# Side-chain changes in a minibinder designed against an anti-anti-sigma factor

The target was an anti-anti-sigma factor from Thermomonosporaceae, and the binder was a helical protein of 81 residues.

Target sequence: MTVWRTTGGEGGPDPGAREAPRYDIVEHDSALLRITAASGAPRVLLAGEVDVSNTAEVARALRAVQERASGDLHADLAGVEFMDVAGLRAFSEAARALHDRGGLLVLHGVPLHIERLFTLIGWHTTPGLEIHCPPPR

Starting binder sequence: GNLNPSARRASRLGNRAMRRIVEILARPSREAIERLRRAIEEFRELLEREIGEMDPEVAELFELQLEIREEILRIFEAAAA

Structure prediction before any mutation:
Amino acid sequence: MTVWRTTGGEGGPDPGAREAPRYDIVEHDSALLRITAASGAPRVLLAGEVDVSNTAEVARALRAVQERASGDLHADLAGVEFMDVAGLRAFSEAARALHDRGGLLVLHGVPLHIERLFTLIGWHTTPGLEIHCPPPR
Amino acid sequence: GNLNPSARRASRLGNRAMRRIVEILARPSREAIERLRRAIEEFRELLEREIGEMDPEVAELFELQLEIREEILRIFEAAAA
């Protein structure tokens, strides 16, 4: 039985926790990159750097979340400090796979330099891919 | 990761070239483009020597990276002409 806290008292979920997914599944955790997923939503969080050394783990994590849910997949990239071409390809390939089944890969909080890399190589137009940047500072 | 020594070296050289691309996007200059060209040449030379020692799946990723970085360099050179 789930109990909601309607005020700041004891018992039930914290109101802040209702507004963000709980990233309770660790898909990958290394000094360079951490990937976590939400058990209750089709969403992953990446933090650190994505390069050839961990691109297979990114692809595997995206597939694992996709297998647990139907519809769109969401990836939060606000904590990603660096991404090479192998990383960009992993997200583009995941988007194409989702597109083939009628879904989207939605990238959130994409740092501007990563969005510019997608655009420079033309992969921002990948079928099934949506890229959302944070507002300018 | 679990990259062998050749692939780790290639990853470091490749990441350096990628960071130079990001710098050019922010602040274009002929000097920055020349530094990128040299970084890509170092990466290519390493791959020519050592790609046969890499796991084939990893080697394919580095070949893709080289192709795309060379295309990006051509784009930057054309824009600077």

The site on the target combined loop residues (L32, E49, D51, V52, S53, F82, M83, D84 and W123) with helical ones (T55, E57, V85, A86, R89, H113, R116, L117, L120 and I121). The binder approached it with its N-terminal loop and its first and third helices. Every structure and every effect on binding described here was predicted by computation, and none was measured. Each mutant was compared with the parent, meaning the best design up to that point.

## 1. L61->R

The change L61->R, in binder helix 3, produced a mutant that underperformed the parent in silico by a wide margin. The leucine had rested against target V52 and A86, whereas the arginine only grazed V52 and T55. Elsewhere, binder Q65 reached target V52 and binder R69 paired with target D84, but binder L3, E60 and L64 lost contact with target S53, R89 and V85, respectively. A long, charged side chain was probably a poor match for this small nonpolar patch.

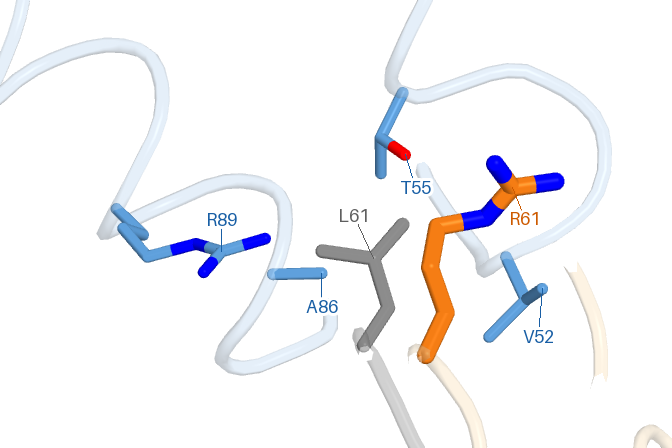
The L61->R change near target V52, T55, A86 and R89, with the old side chain in gray, the new one in orange and target residues in blue. Here and below, any dashes link polar atoms that lie close in one sampled model; the text counts only contacts that most of the models share.

## 2. N15->Y

With N15->Y in helix 1, the binder fell far below the parent in silico. The asparagine had hydrogen-bonded to target D51 while lying against F82. Tyrosine kept only the F82 contact, and the salt bridge from binder E60 to target R89 also disappeared. The position appeared to need a compact polar group able to address D51.

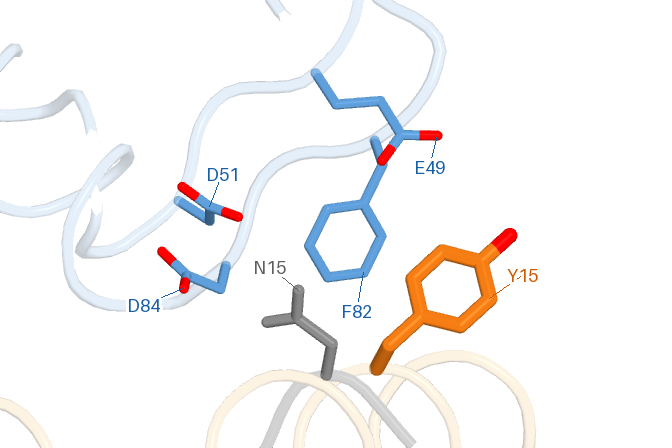
Binder N15->Y beside target E49, D51, F82 and D84.

## 3. L3->Q

The mutant carrying L3->Q, in the N-terminal loop, underperformed severely in silico. Leucine had leaned on target S53, but glutamine found no stable partner, and binder L61 lost its contact with target A86. The nonpolar side chain may have helped to hold the loop against the edge of the site.

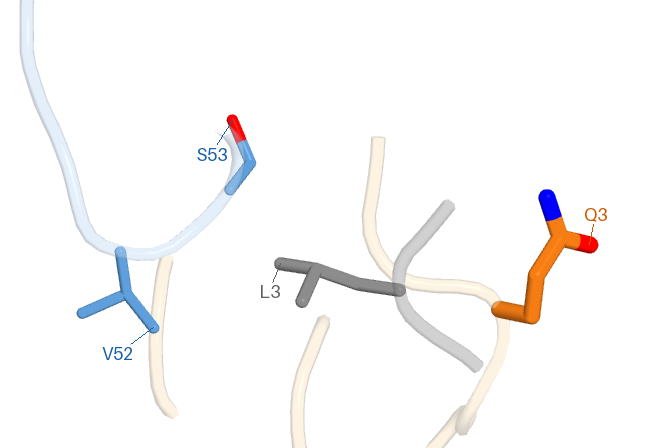
Binder L3->Q with target V52 and S53.

## 4. L64->V

Shortening a helix 3 side chain through L64->V left the binder underperforming in silico. Leucine had spanned target V85 and R89, while valine merely brushed R89. Binder G1 gained a backbone hydrogen bond to target S53, but binder L61 lost target A86. Valine presumably lacked the reach to cover V85, and its β-branched shape is also less suited to a helix.

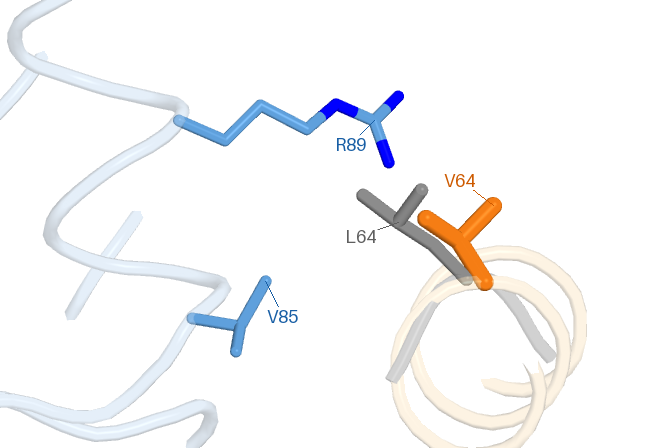
Binder L64->V next to target V85 and R89.

## 5. R19->F

A large computed decline followed R19->F in helix 1. The arginine had formed a salt bridge with target E49 and lain along F82, whereas phenylalanine made no lasting contact with the target, even with the aromatic F82. A rigid hydrophobic ring may have been ill suited to this partly polar location, although the contacts alone did not establish the cause.

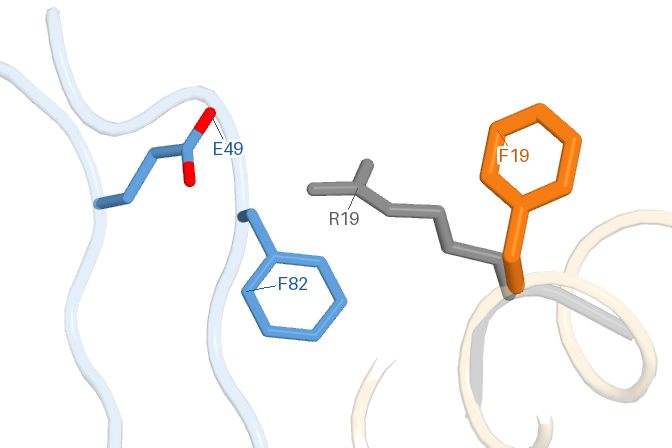
Binder R19->F near target E49 and F82.

## 6. L64->K

The L64->K mutant underperformed its parent heavily in silico. Lysine gave up the leucine's packing against target V85 and R89 and placed a positive charge close to R89, while the bridge from binder E60 to that arginine was lost. Both this lysine and the earlier valine failed to cover V85, and charge repulsion plausibly made the lysine the more costly.

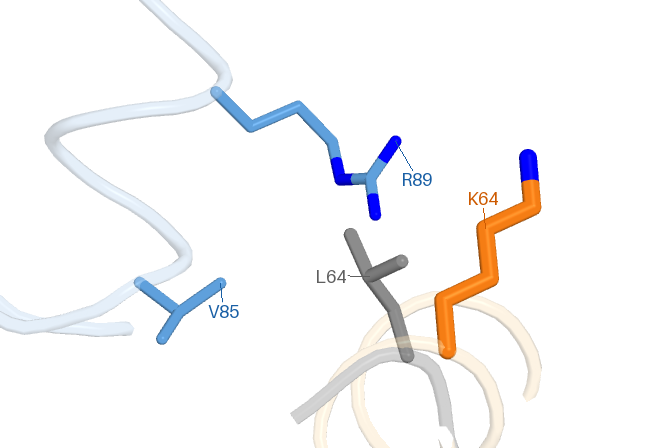
Binder L64->K alongside target V85 and R89.

## 7. I68->Q

In silico, I68->Q in helix 3 performed far worse than the parent. Isoleucine had nestled among target V85, I121 and W123, of which glutamine retained only V85. Binder E60 and L61 also lost target R89 and A86, respectively. The likely explanation was that a polar amide could not replace a hydrocarbon side chain in this hydrophobic cluster.

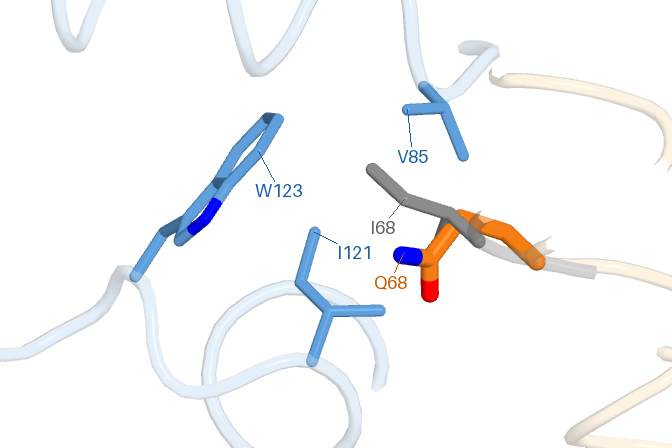
Binder I68->Q among target V85, I121 and W123.

## 8. L3->I

The conservative loop change L3->I underperformed in silico. Isoleucine kept the leucine's contact with target S53 and added one with V52, so the contacts did not explain the decline. Read alongside the glutamine mutant, the result suggested that the shape of leucine mattered as well as its hydrophobicity.

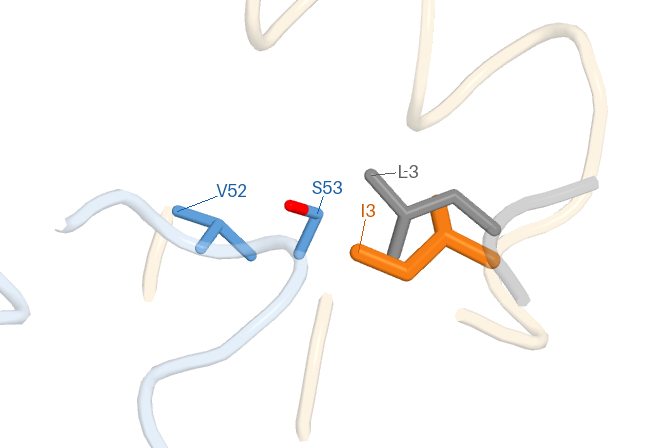
Binder L3->I beside target V52 and S53.

## 9. S11->K

Introducing S11->K in helix 1 gave a mutant that outperformed the parent in silico. Serine had scarcely reached target D51, whereas lysine lay against D51 and S53 and formed a salt bridge with D51. Binder G1 also gained a backbone hydrogen bond to target S53. The longer side chain may have helped to settle this end of the binder on the target loop. K11 was carried forward in the new parent.

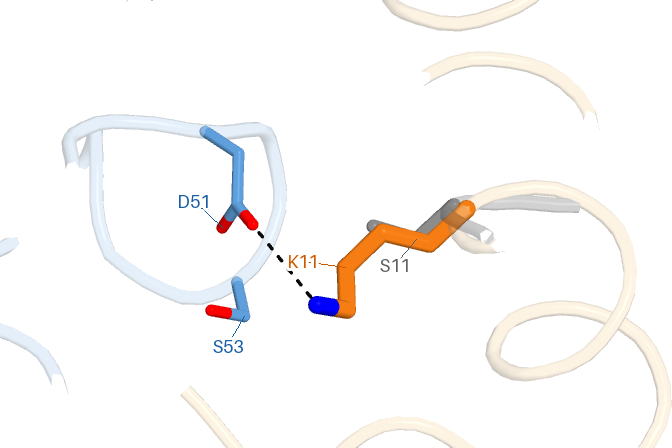
Binder S11->K with target D51 and S53.

## 10. Q65->N

The parent containing K11 was in turn outperformed in silico by Q65->N, in helix 3. Glutamine had hydrogen-bonded to target D84, while asparagine, shorter by one methylene group, bonded to the backbone of A86. The shorter amide perhaps fitted more easily where the target's loop entered a helix, since backbone groups there are often free to take a partner. N65 joined K11 in the parent.

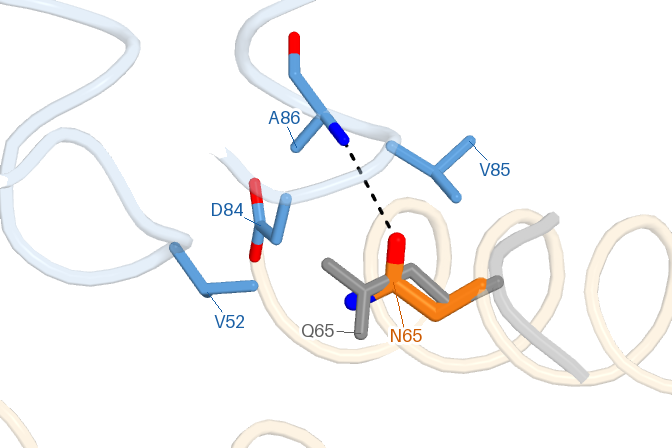
Binder Q65->N near target V52, D84, V85 and A86.

## 11. L3->I

Made in the parent carrying K11 and N65, L3->I again underperformed in silico. This time the isoleucine lost the leucine's contact with target S53 and held no other. Leucine was therefore preferred in both backgrounds, whether or not its isomer reached the target.

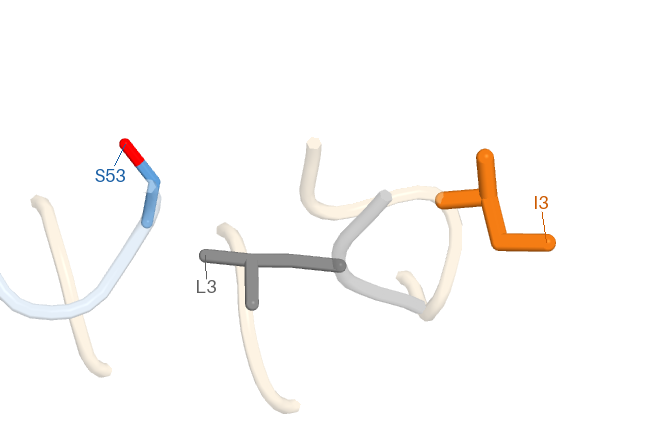
Binder L3->I next to target S53.

## 12. N65->D

The N65->D mutant roughly matched the parent in silico and was not retained. In place of the asparagine's hydrogen bond to the backbone of target A86, aspartate touched V85 and formed a salt bridge with R89, but it also sat near the like-charged D84. Binder E60 lost its own bridge to R89, and binder L64 lost target V85. These gains and losses may have cancelled.

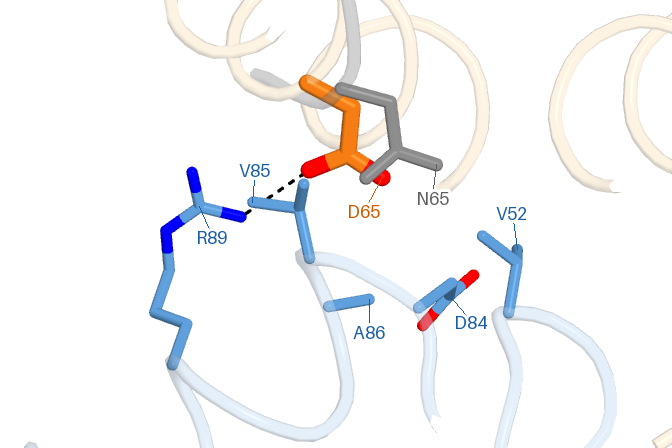
Binder N65->D among target V52, D84, V85, A86 and R89.

## 13. R69->Q

With R69->Q in helix 3, the binder outperformed the parent in silico. Arginine had made only glancing contact with target D84, and glutamine had no persistent partner. The visible difference lay one turn away, where binder N65 exchanged its bond to the backbone of target A86 for one to the backbone of V85 and settled against D84 and V85. The benefit was thus probably indirect. The parent now carried K11, N65 and Q69.

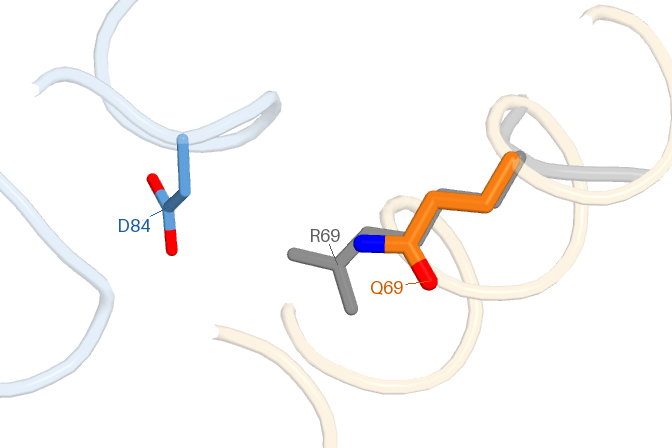
Binder R69->Q near target D84.

## 14. R19->E

Reversing a charge with R19->E made little difference in silico, and the parent was kept. Glutamate lost the arginine's salt bridge to target E49 and only skimmed F82. The bridge was therefore dispensable in this background. The earlier phenylalanine may have suffered from its hydrophobic bulk, although it had been tested in a different parent.

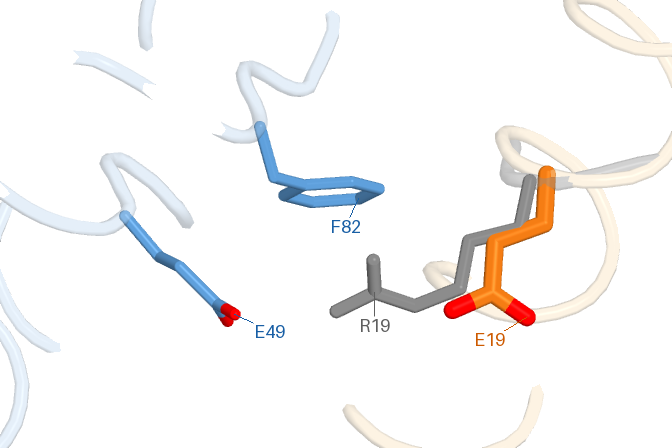
Binder R19->E beside target E49 and F82.

## 15. K11->S

The reversion K11->S performed on a par with the parent in silico. Serine gave up the salt bridge to target D51 and the packing against D51 and S53, keeping only a faint contact with D51. The advantage first seen with lysine thus seemed to depend on the background, and was no longer evident with N65 and Q69 present. The parent nevertheless retained K11.

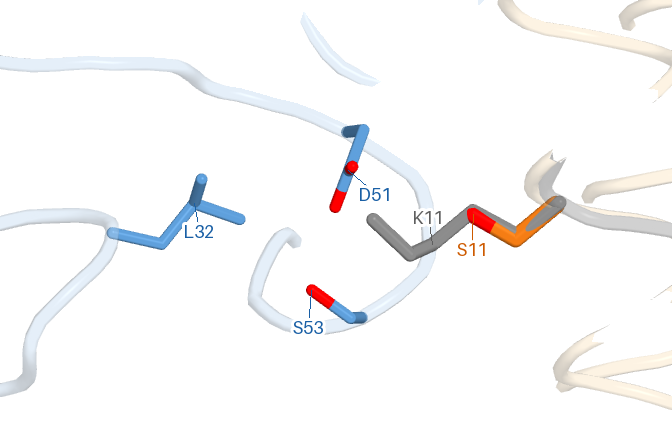
Binder K11->S with target L32, D51 and S53.

## 16. E60->Q

Neutralizing a helix 3 charge by E60->Q left performance in silico essentially unchanged, so E60 stayed. The salt bridge to target R89 disappeared, and glutamine made no sustained contact in its place. Exposed ion pairs often contribute little because water competes for both charges. The loss of this bridge in several earlier mutants was therefore unlikely to have been the main cause of their decline.

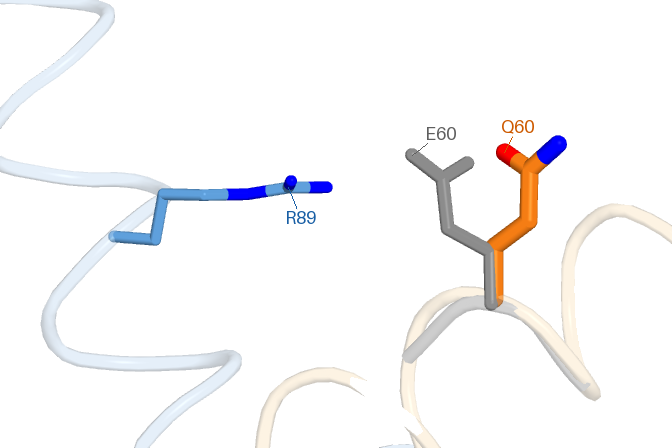
Binder E60->Q next to target R89.

## 17. K11->M

The K11->M mutant neither outperformed nor underperformed the parent appreciably in silico, and it was not adopted. Methionine lay against target D51, V52 and S53 without the lysine's salt bridge, and binder N65 lost a hydrogen bond to target D84. Together with the serine reversion, this indicated that position 11 needed neither charge nor length in this parent.

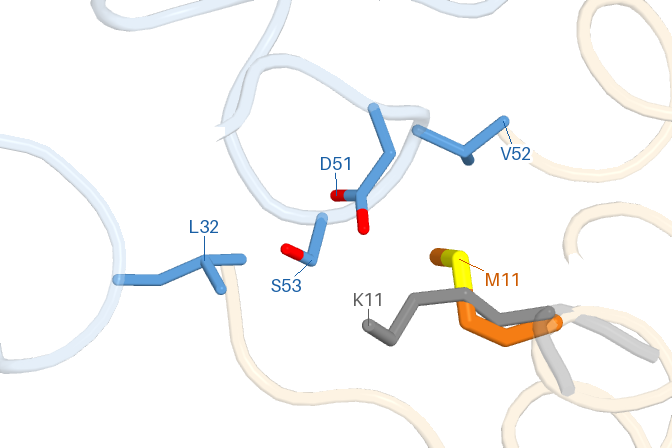
Binder K11->M near target L32, D51, V52 and S53.

## The resulting design

The best design overall carried S11->K, Q65->N and R69->Q. It outperformed the starting binder in silico by a wide margin, and its interface was predicted with confidence.

Final binder sequence: GNLNPSARRAKRLGNRAMRRIVEILARPSREAIERLRRAIEEFRELLEREIGEMDPEVAELFELNLEIQEEILRIFEAAAA

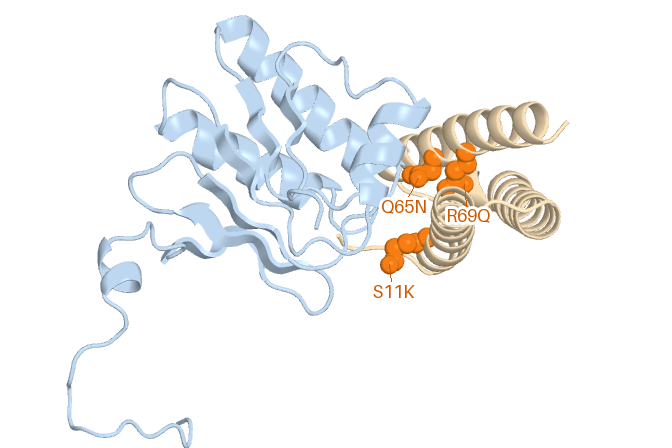
The whole final complex, with the target in pale blue, the binder in pale orange and the side chains that differ from the start as orange spheres.

## What the predictions favored at this site

The predictions favored a hydrophobic face on binder helix 3, with L61 against target V52 and A86, L64 across V85 and R89, and I68 against V85 and I121. Charged, polar or shorter replacements tried at these positions all underperformed. Binder M18, V22, L25, F62, I72, I75 and F76 extended the interface over target V52, F82, H113, L117, L120 and neighboring residues, but were never varied. In the binder's loop, L3 beside target S53 was preferred to both glutamine and isoleucine.

Among the polar positions, compact side chains were favored at binder 15 and 65. N15 hydrogen-bonded to target D51, and N65 to D84 and the backbone of V85, with aspartate a comparable alternative at 65. Glutamine was preferred to arginine at nearby position 69. The salt bridges from binder K11, R19 and E60 could each be removed from the final design at little predicted cost.

The changes to avoid, according to these predictions, were charge or polarity in the hydrophobic contacts, particularly a lysine at binder 64 beside target R89, a shortened side chain at that same position, and aromatic rings at binder 15 or 19.